A tryptophan on a β-strand marked the binding site on this target, an ACT domain-containing protein from Actinomycetota.

Target sequence: MFLLRVALPDRPGSLGAVATALGTAGADIQAVEIVEKYEGFAVDDFMVEVPHGTLPDAMITSCTNLDGVEVLWFSHYPEGWGLHADVAVLDDMTESPERADQILTEAAPVVFRVNWAAQIDQSTGRILARTGMAPAVDALPLDALGQLDQARAAELPDEWLPGWPELLVAMAPFKQGTSLLLARKGGPPFIKSELARLRHLASLAN

Starting 70-residue minibinder: NKRKELLKLASKYLKYLLDYLSKKSSILYYTYKFKDDDNLEIIFFTDDGYLYIFDVKNETLKEYKSEDFQ

Modelled complex:
Amino acid sequence: MFLLRVALPDRPGSLGAVATALGTAGADIQAVEIVEKYEGFAVDDFMVEVPHGTLPDAMITSCTNLDGVEVLWFSHYPEGWGLHADVAVLDDMTESPERADQILTEAAPVVFRVNWAAQIDQSTGRILARTGMAPAVDALPLDALGQLDQARAAELPDEWLPGWPELLVAMAPFKQGTSLLLARKGGPPFIKSELARLRHLASLAN
Amino acid sequence: NKRKELLKLASKYLKYLLDYLSKKSSILYYTYKFKDDDNLEIIFFTDDGYLYIFDVKNETLKEYKSEDFQ
Repeated sequence: MFLLRVALPDRPGSLGAVATALGTAGADIQAVEIVEKYEGFAVDDFMVEVPHGTLPDAMITSCTNLDGVEVLWFSHYPEGWGLHADVAVLDDMTESPERADQILTEAAPVVFRVNWAAQIDQSTGRILARTGMAPAVDALPLDALGQLDQARAAELPDEWLPGWPELLVAMAPFKQGTSLLLARKGGPPFIKSELARLRHLASLAN
Repeated sequence: NKRKELLKLASKYLKYLLDYLSKKSSILYYTYKFKDDDNLEIIFFTDDGYLYIFDVKNETLKEYKSEDFQ
């Protein structure tokens, strides 16, 4: 599964032209998310499958040959990451509501395409639950994280997690007094739809 | 343009790096990160928690793993 984040002119036919270019390059479009609009252009995510032997440069070049089209990010993810995973985790949370916070925390890497996730205490930064790739520490520094009682994204300073430079984080309030924190390295910045989805799913675990 | 040339070079290194790194760990995902018109990084994440960052221009591979906070 490939994700292409594409900037394109905000006019009729631009989205269709990008889809046609990807199809001509042999890509099978699985999903399109129209995620942000600016004056004169839009940013859309294309999730595609390709035949064996298709090179990333062919897909990207097919898009950038179109006037005013830029590829902002190109990623290859495991099958099942992101796409429809939020519906699956919601079903699990609904089936076991007393464990909903644990279920979402454990599923967060797949649901949100992140490296690790943690449930943290808002007042102390203590890690109450974590995925296996989260840092092996008791607490995260609150001063670096900022406000934990709202859905938001940030970039962590390199100095307090030197094994993970340029780490992007997203967070949302979880249970009363706790928050779900997501950490992404090597992926695109969190967009508004991702934060809204994070906030919504986390609220259902309260 | 410069980005097209970087992409062709990146695809050549991607094939090599996927083969090289997959002998050590399962690659979960990779990303092309455009730092500017002259700079492209290929970032690999493995199922055992390694990050590999390949700078296409400088032809350097850096390895990172989760560490305790200082």

All structures and binding changes here were computed, not measured.

The binder's first strand paired with target F74 and H76, beside that tryptophan, W73. Its first helix lay against target P56, D57 and I60.

## Mutant 1

With S11V, Y32L, K33R and K65Y in place, predicted binding was far worse. Binder S11 had hydrogen-bonded to target D57, Y32 had covered target P56, I60 and F74, and K33 had formed a salt bridge with target E166. No reliable pose emerged. Losing the ring at 32 may have hurt, but no swap was isolated.

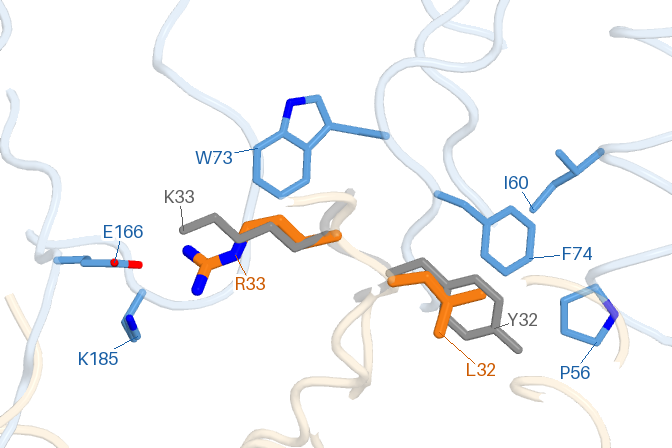
Y32L and K33R overlaid on the earlier pose near target I60, W73, F74 and E166, with old side chains gray, new ones orange and target residues blue. Each close-up shows one of several predicted models, with close polar atoms joined by dashes; a bond that most other predictions lack is treated as absent in the text.

## Mutant 2

K12R, D36K, S66N and F69Y gave a binder modelled as tighter than the start. Where serine had only grazed the target, N66 hydrogen-bonded to target M133's backbone and met W164, plausibly through its longer reach. The binder's ring at 69 moved from target P135 to V137 and L161. Positions 12 and 36 made no lasting contact. All four swaps were kept.

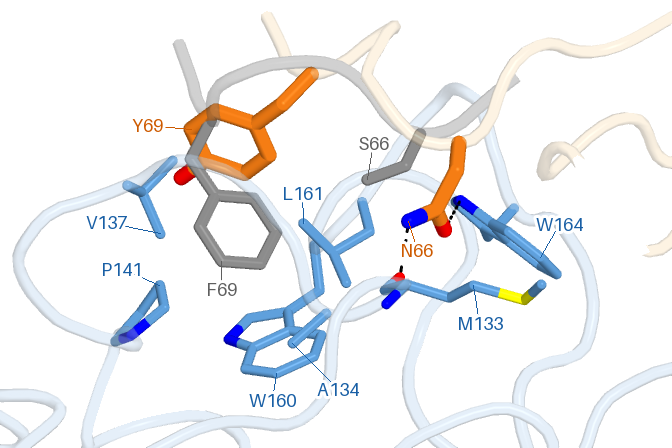
F69Y and S66N near target M133, V137, L161 and W164.

## Mutant 3

For L28R, I53P, Y64E and K65E, computed binding worsened against mutant 2. Binder residue 28 traded target P78 for M133, while residue 64 lost target G163 and P165. Binder F45 and N66 also left target W164. Proline lacks a backbone NH, so P53 may have disturbed the binder's sheet.

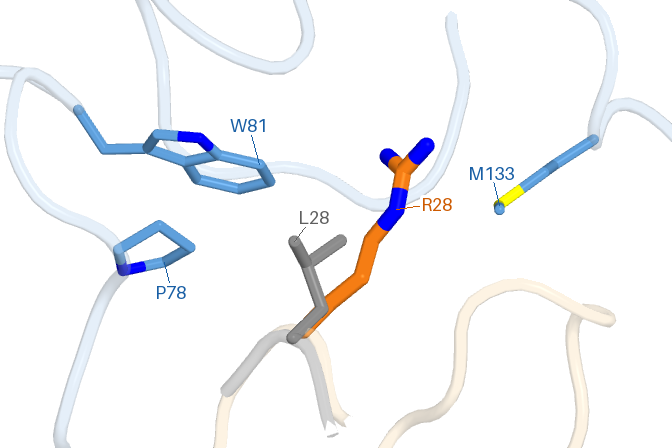
L28R near target P78, W81 and M133.

## Mutant 4

L18F and Y32F brought a decrease in predicted binding. Binder F32 kept tyrosine's contacts with target P56, I60 and F74, and helix position 18 stayed off the interface. The contacts did not explain the loss.

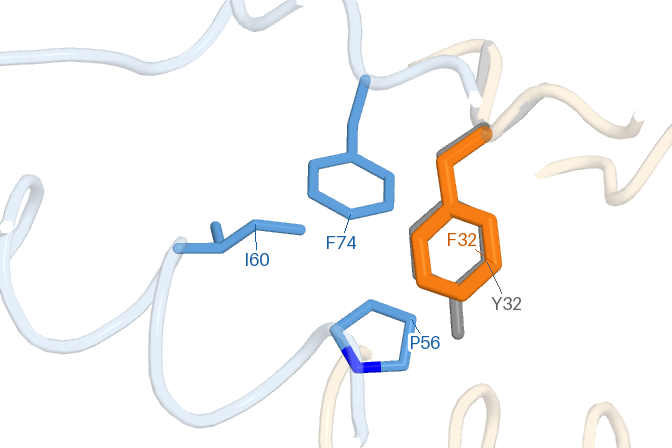
Y32F beside target P56, I60 and F74.

## Mutant 5

Against the best design so far, L7F, K33I, D48I and N66L were predicted far weaker. The mutant could not be placed reliably. Hydrocarbon side chains could reproduce neither binder K33's salt bridge to target E166 nor N66's hydrogen bond to target M133, which possibly contributed.

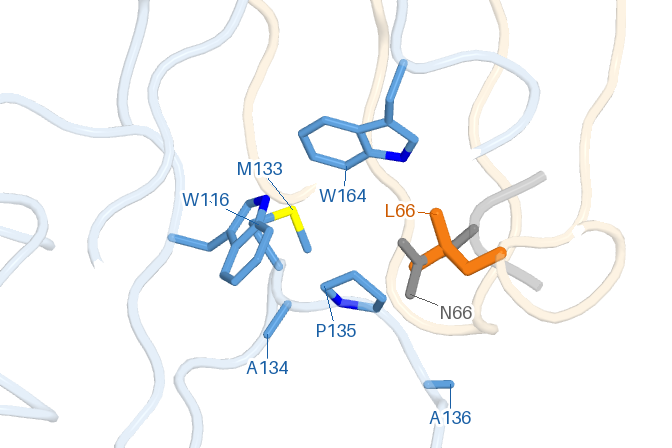
N66L near target M133 and W164.

## Mutant 6

With Y32F, K33G, E41K and D48N, the binder was expected to bind better than mutant 2. On the second strand, E41K turned a like-charge encounter with target E166 into a salt bridge. Binder G33 gave up lysine's bridge to that glutamate and its packing against target W73. The pose shifted: binder T31 and the F32 backbone gained hydrogen bonds to W73, while S11 lost its bond to target D57.

The charge reversal was a plausible contributor, though never tested alone. All four swaps were carried forward.

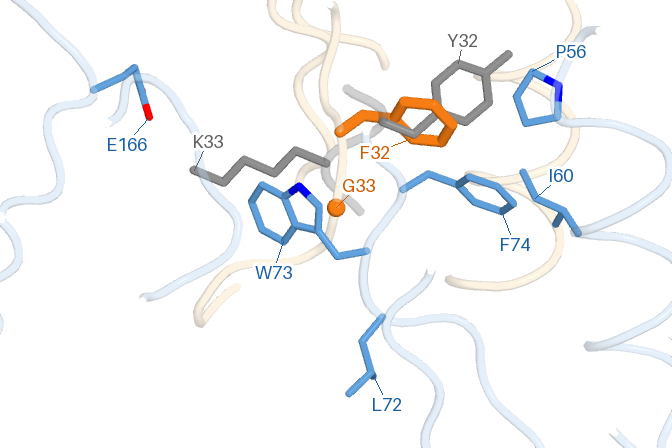
Y32F and K33G near target I60, W73, F74 and E166.

## Mutant 7

R3P, K35D, F45M and Y64F left the binder far looser than mutant 6 in the model, with no dependable pose. Binder R3 had formed a salt bridge with target E70, and K35 with target E155 and E166. Aspartate at 35 probably replaced attraction with repulsion, and proline may have strained the helix.

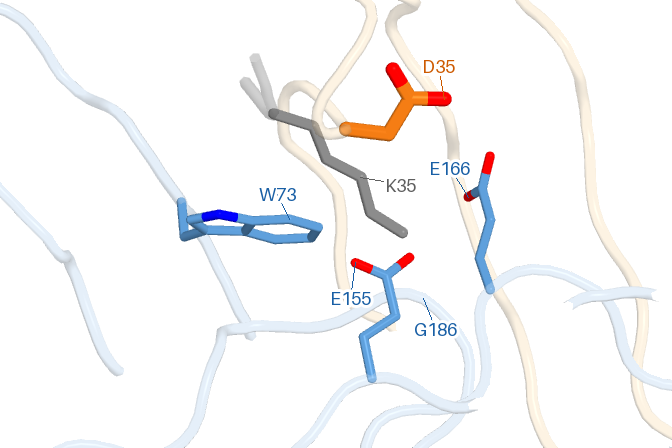
K35D near target W73, E155 and E166.

## Mutant 8

After R3L, Y30L, F32G and K35N, predicted binding worsened greatly, and the binder's placement became uncertain. Binder Y30 had rested on target H76, and F32 on target P56, I60 and F74. Removing both rings likely undermined the paired strand, while the other swaps removed salt-bridging charges.

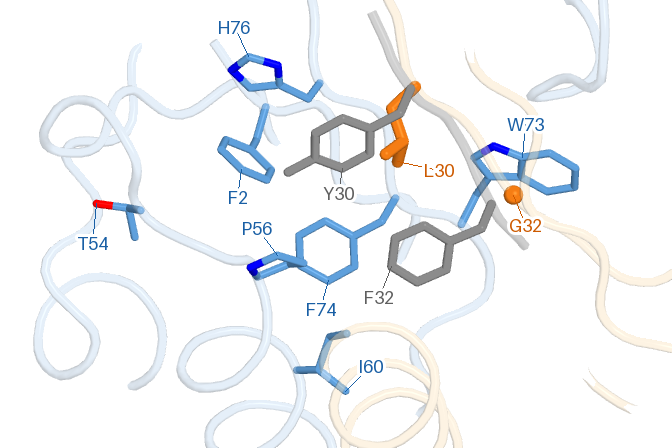
Y30L and F32G overlaid on the earlier pose near target P56, I60, F74 and H76.

## Mutant 9

The computed change for K2R, L14S, K15E and Y29K was a large decrease in binding. Binder Y29 had nestled against target Y77 and W81 and hydrogen-bonded to N115, while helix residues L14 and K15 had covered target P56 and L55. Lost packing seemed a likely cause, although no trustworthy pose showed it.

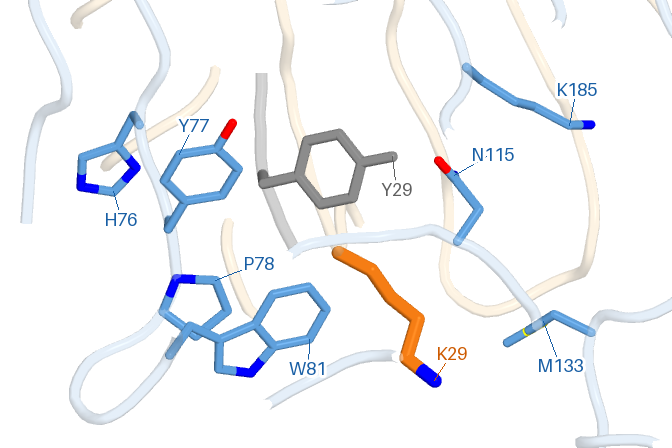
Y29K overlaid on the earlier pose near target Y77, W81 and N115.

## Mutant 10

I43V with D47E was predicted stronger than mutant 6. On the binder's second strand, the smaller valine stayed against target G186 but no longer reached E166. Loop residue 47 still only brushed target M133. Elsewhere, binder K4 gained a hydrogen bond to target N65, and T31 lost one to target F74. These small changes offered no clear explanation. Both swaps were kept.

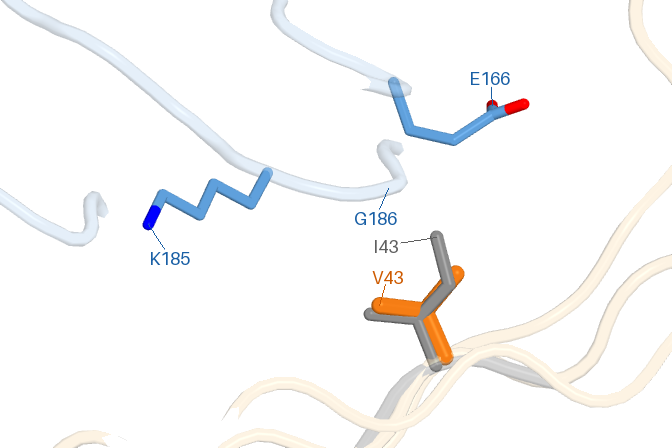
I43V near target E166, K185 and G186.

## Mutant 11

With L7F, Y29F, K41S and D68E in place, modelled binding was far worse than for mutant 10. Binder F29 still met target Y77 and W81 but, lacking the hydroxyl, lost the hydrogen bond to N115. Binder S41 lost the bridge to target E166, and hydrogen bonds to target W73 disappeared too. These polar losses probably outweighed binder E68's new contact with target A136. Binder F7 kept leucine's partners.

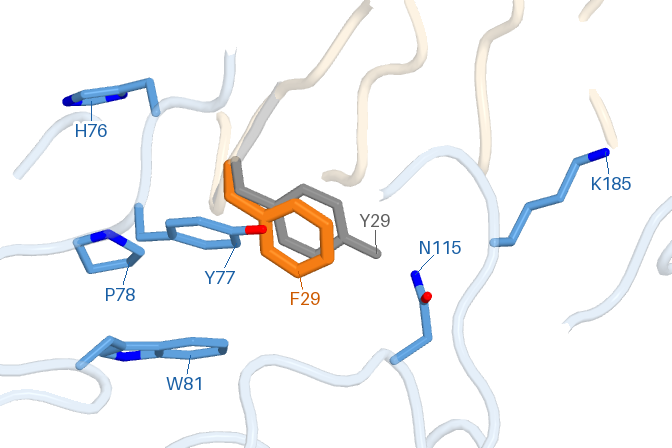
Y29F near target Y77, W81 and N115.

## Mutant 12

S11D, F34Y, V43E and L51K gave a binder predicted far looser than the best design so far, without a settled pose. Binder S11 had touched target D57, and L51 target K185, so both swaps risked bringing like charges together. V43E also put a charge where valine had fitted against target G186.

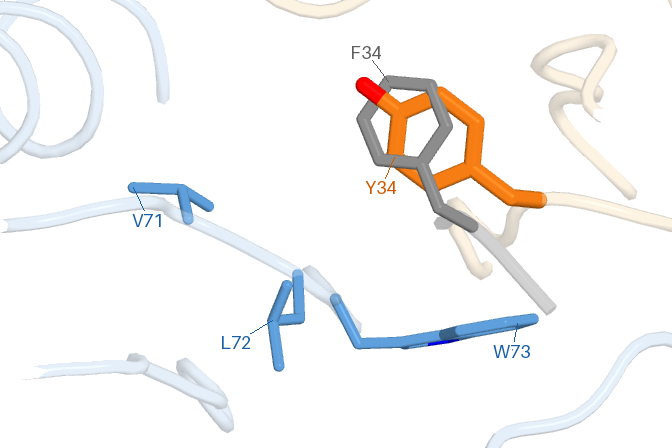
F34Y overlaid on the earlier pose near target V71, L72 and W73.

## Mutant 13

For N1K, F32I, F34I and N66L, expected binding worsened sharply, and no convincing complex formed. Binder F32 and F34 had lain against target F74 and L72, respectively, and paired with their backbones. Isoleucine suits strands, but its branched shape may have been a poor substitute for flat rings.

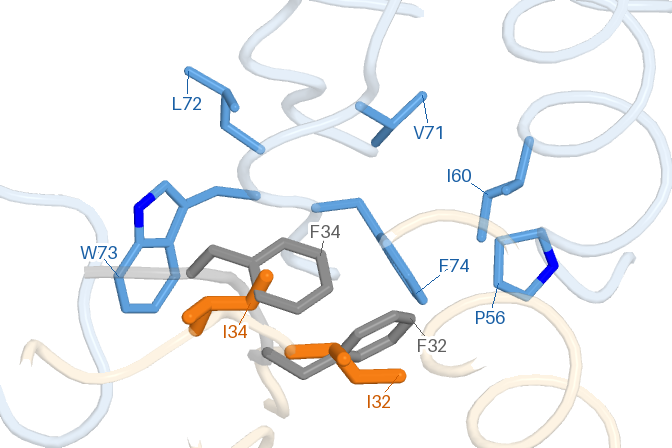
F32I and F34I near target I60, L72 and F74.

## Mutant 14

S11G, G33S, V43I and Y69L produced a large predicted decrease in binding and left the pose unresolved. Glycine may have loosened the binder's helix, serine at 33 may have crowded target W73, and Y69L removed a ring from target G163 and W164. V43I also reversed a retained swap.

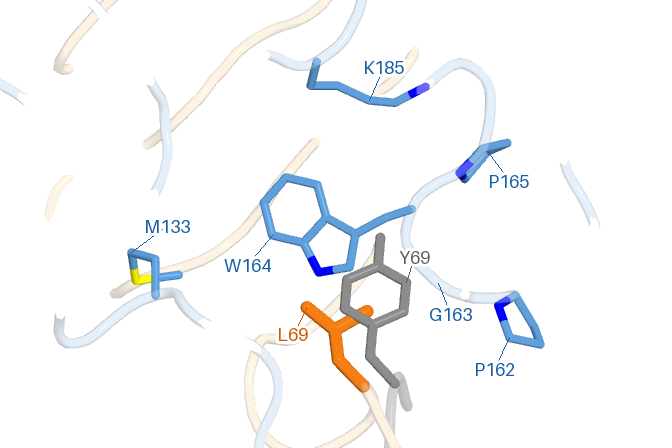
Y69L near target G163 and W164.

## Mutant 15

Against mutant 10, K8E with L28P was computed to be far weaker, with no reliable placement. Binder K8 had made no lasting contact, whereas L28 had leaned on target P78 and W81. Proline plausibly reduced that packing and distorted the first strand.

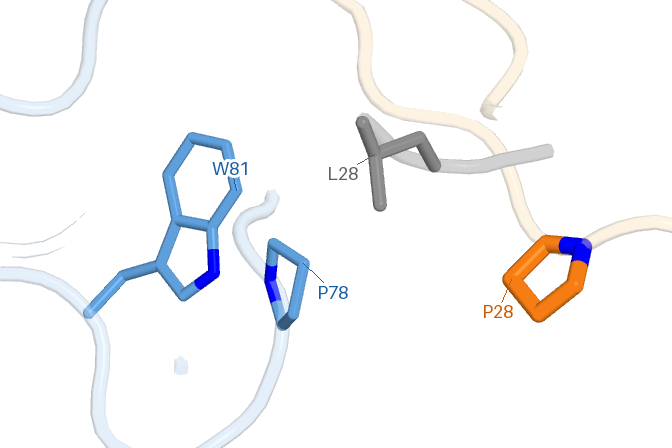
L28P overlaid on the earlier pose near target P78 and W81.

## What the predictions favored

Mutant 10 was the overall best, predicted to bind far better than the start. It carried K12R, Y32F, K33G, D36K, E41K, I43V, D47E, D48N, S66N and F69Y.

Final sequence: NKRKELLKLASRYLKYLLDYLSKKSSILYYTFGFKKDDNLKIVFFTENGYLYIFDVKNETLKEYKNEDYQ

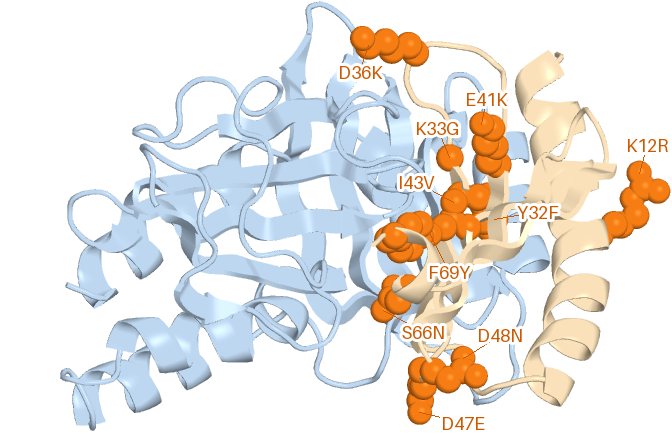
The final complex, with the target pale blue, the binder pale orange and side chains that differ from the start as orange spheres.

The predictions favored a binder strand paired with target L72, F74 and H76, bearing aromatic rings at 30, 32 and 34. Next to these, binder L28 covered target P78 and W81, and Y29 offered both a ring and a hydrogen bond to target N115. Lysines at binder 35 and 41 complemented target E166.

Around that core, the favored binder set helix leucines 7 and 14 against target I60 and P56, a compact valine at 43 against target G186, and rings at 45, 64 and 69 against target M133, P165 and W164.

Since swaps always came in groups, these preferences remained inferences. The predictions disfavored mutants that put proline in the binder's strands, stripped the central rings, broke the lysine bridges without replacement, or placed like charges beside target D57, E166 or K185.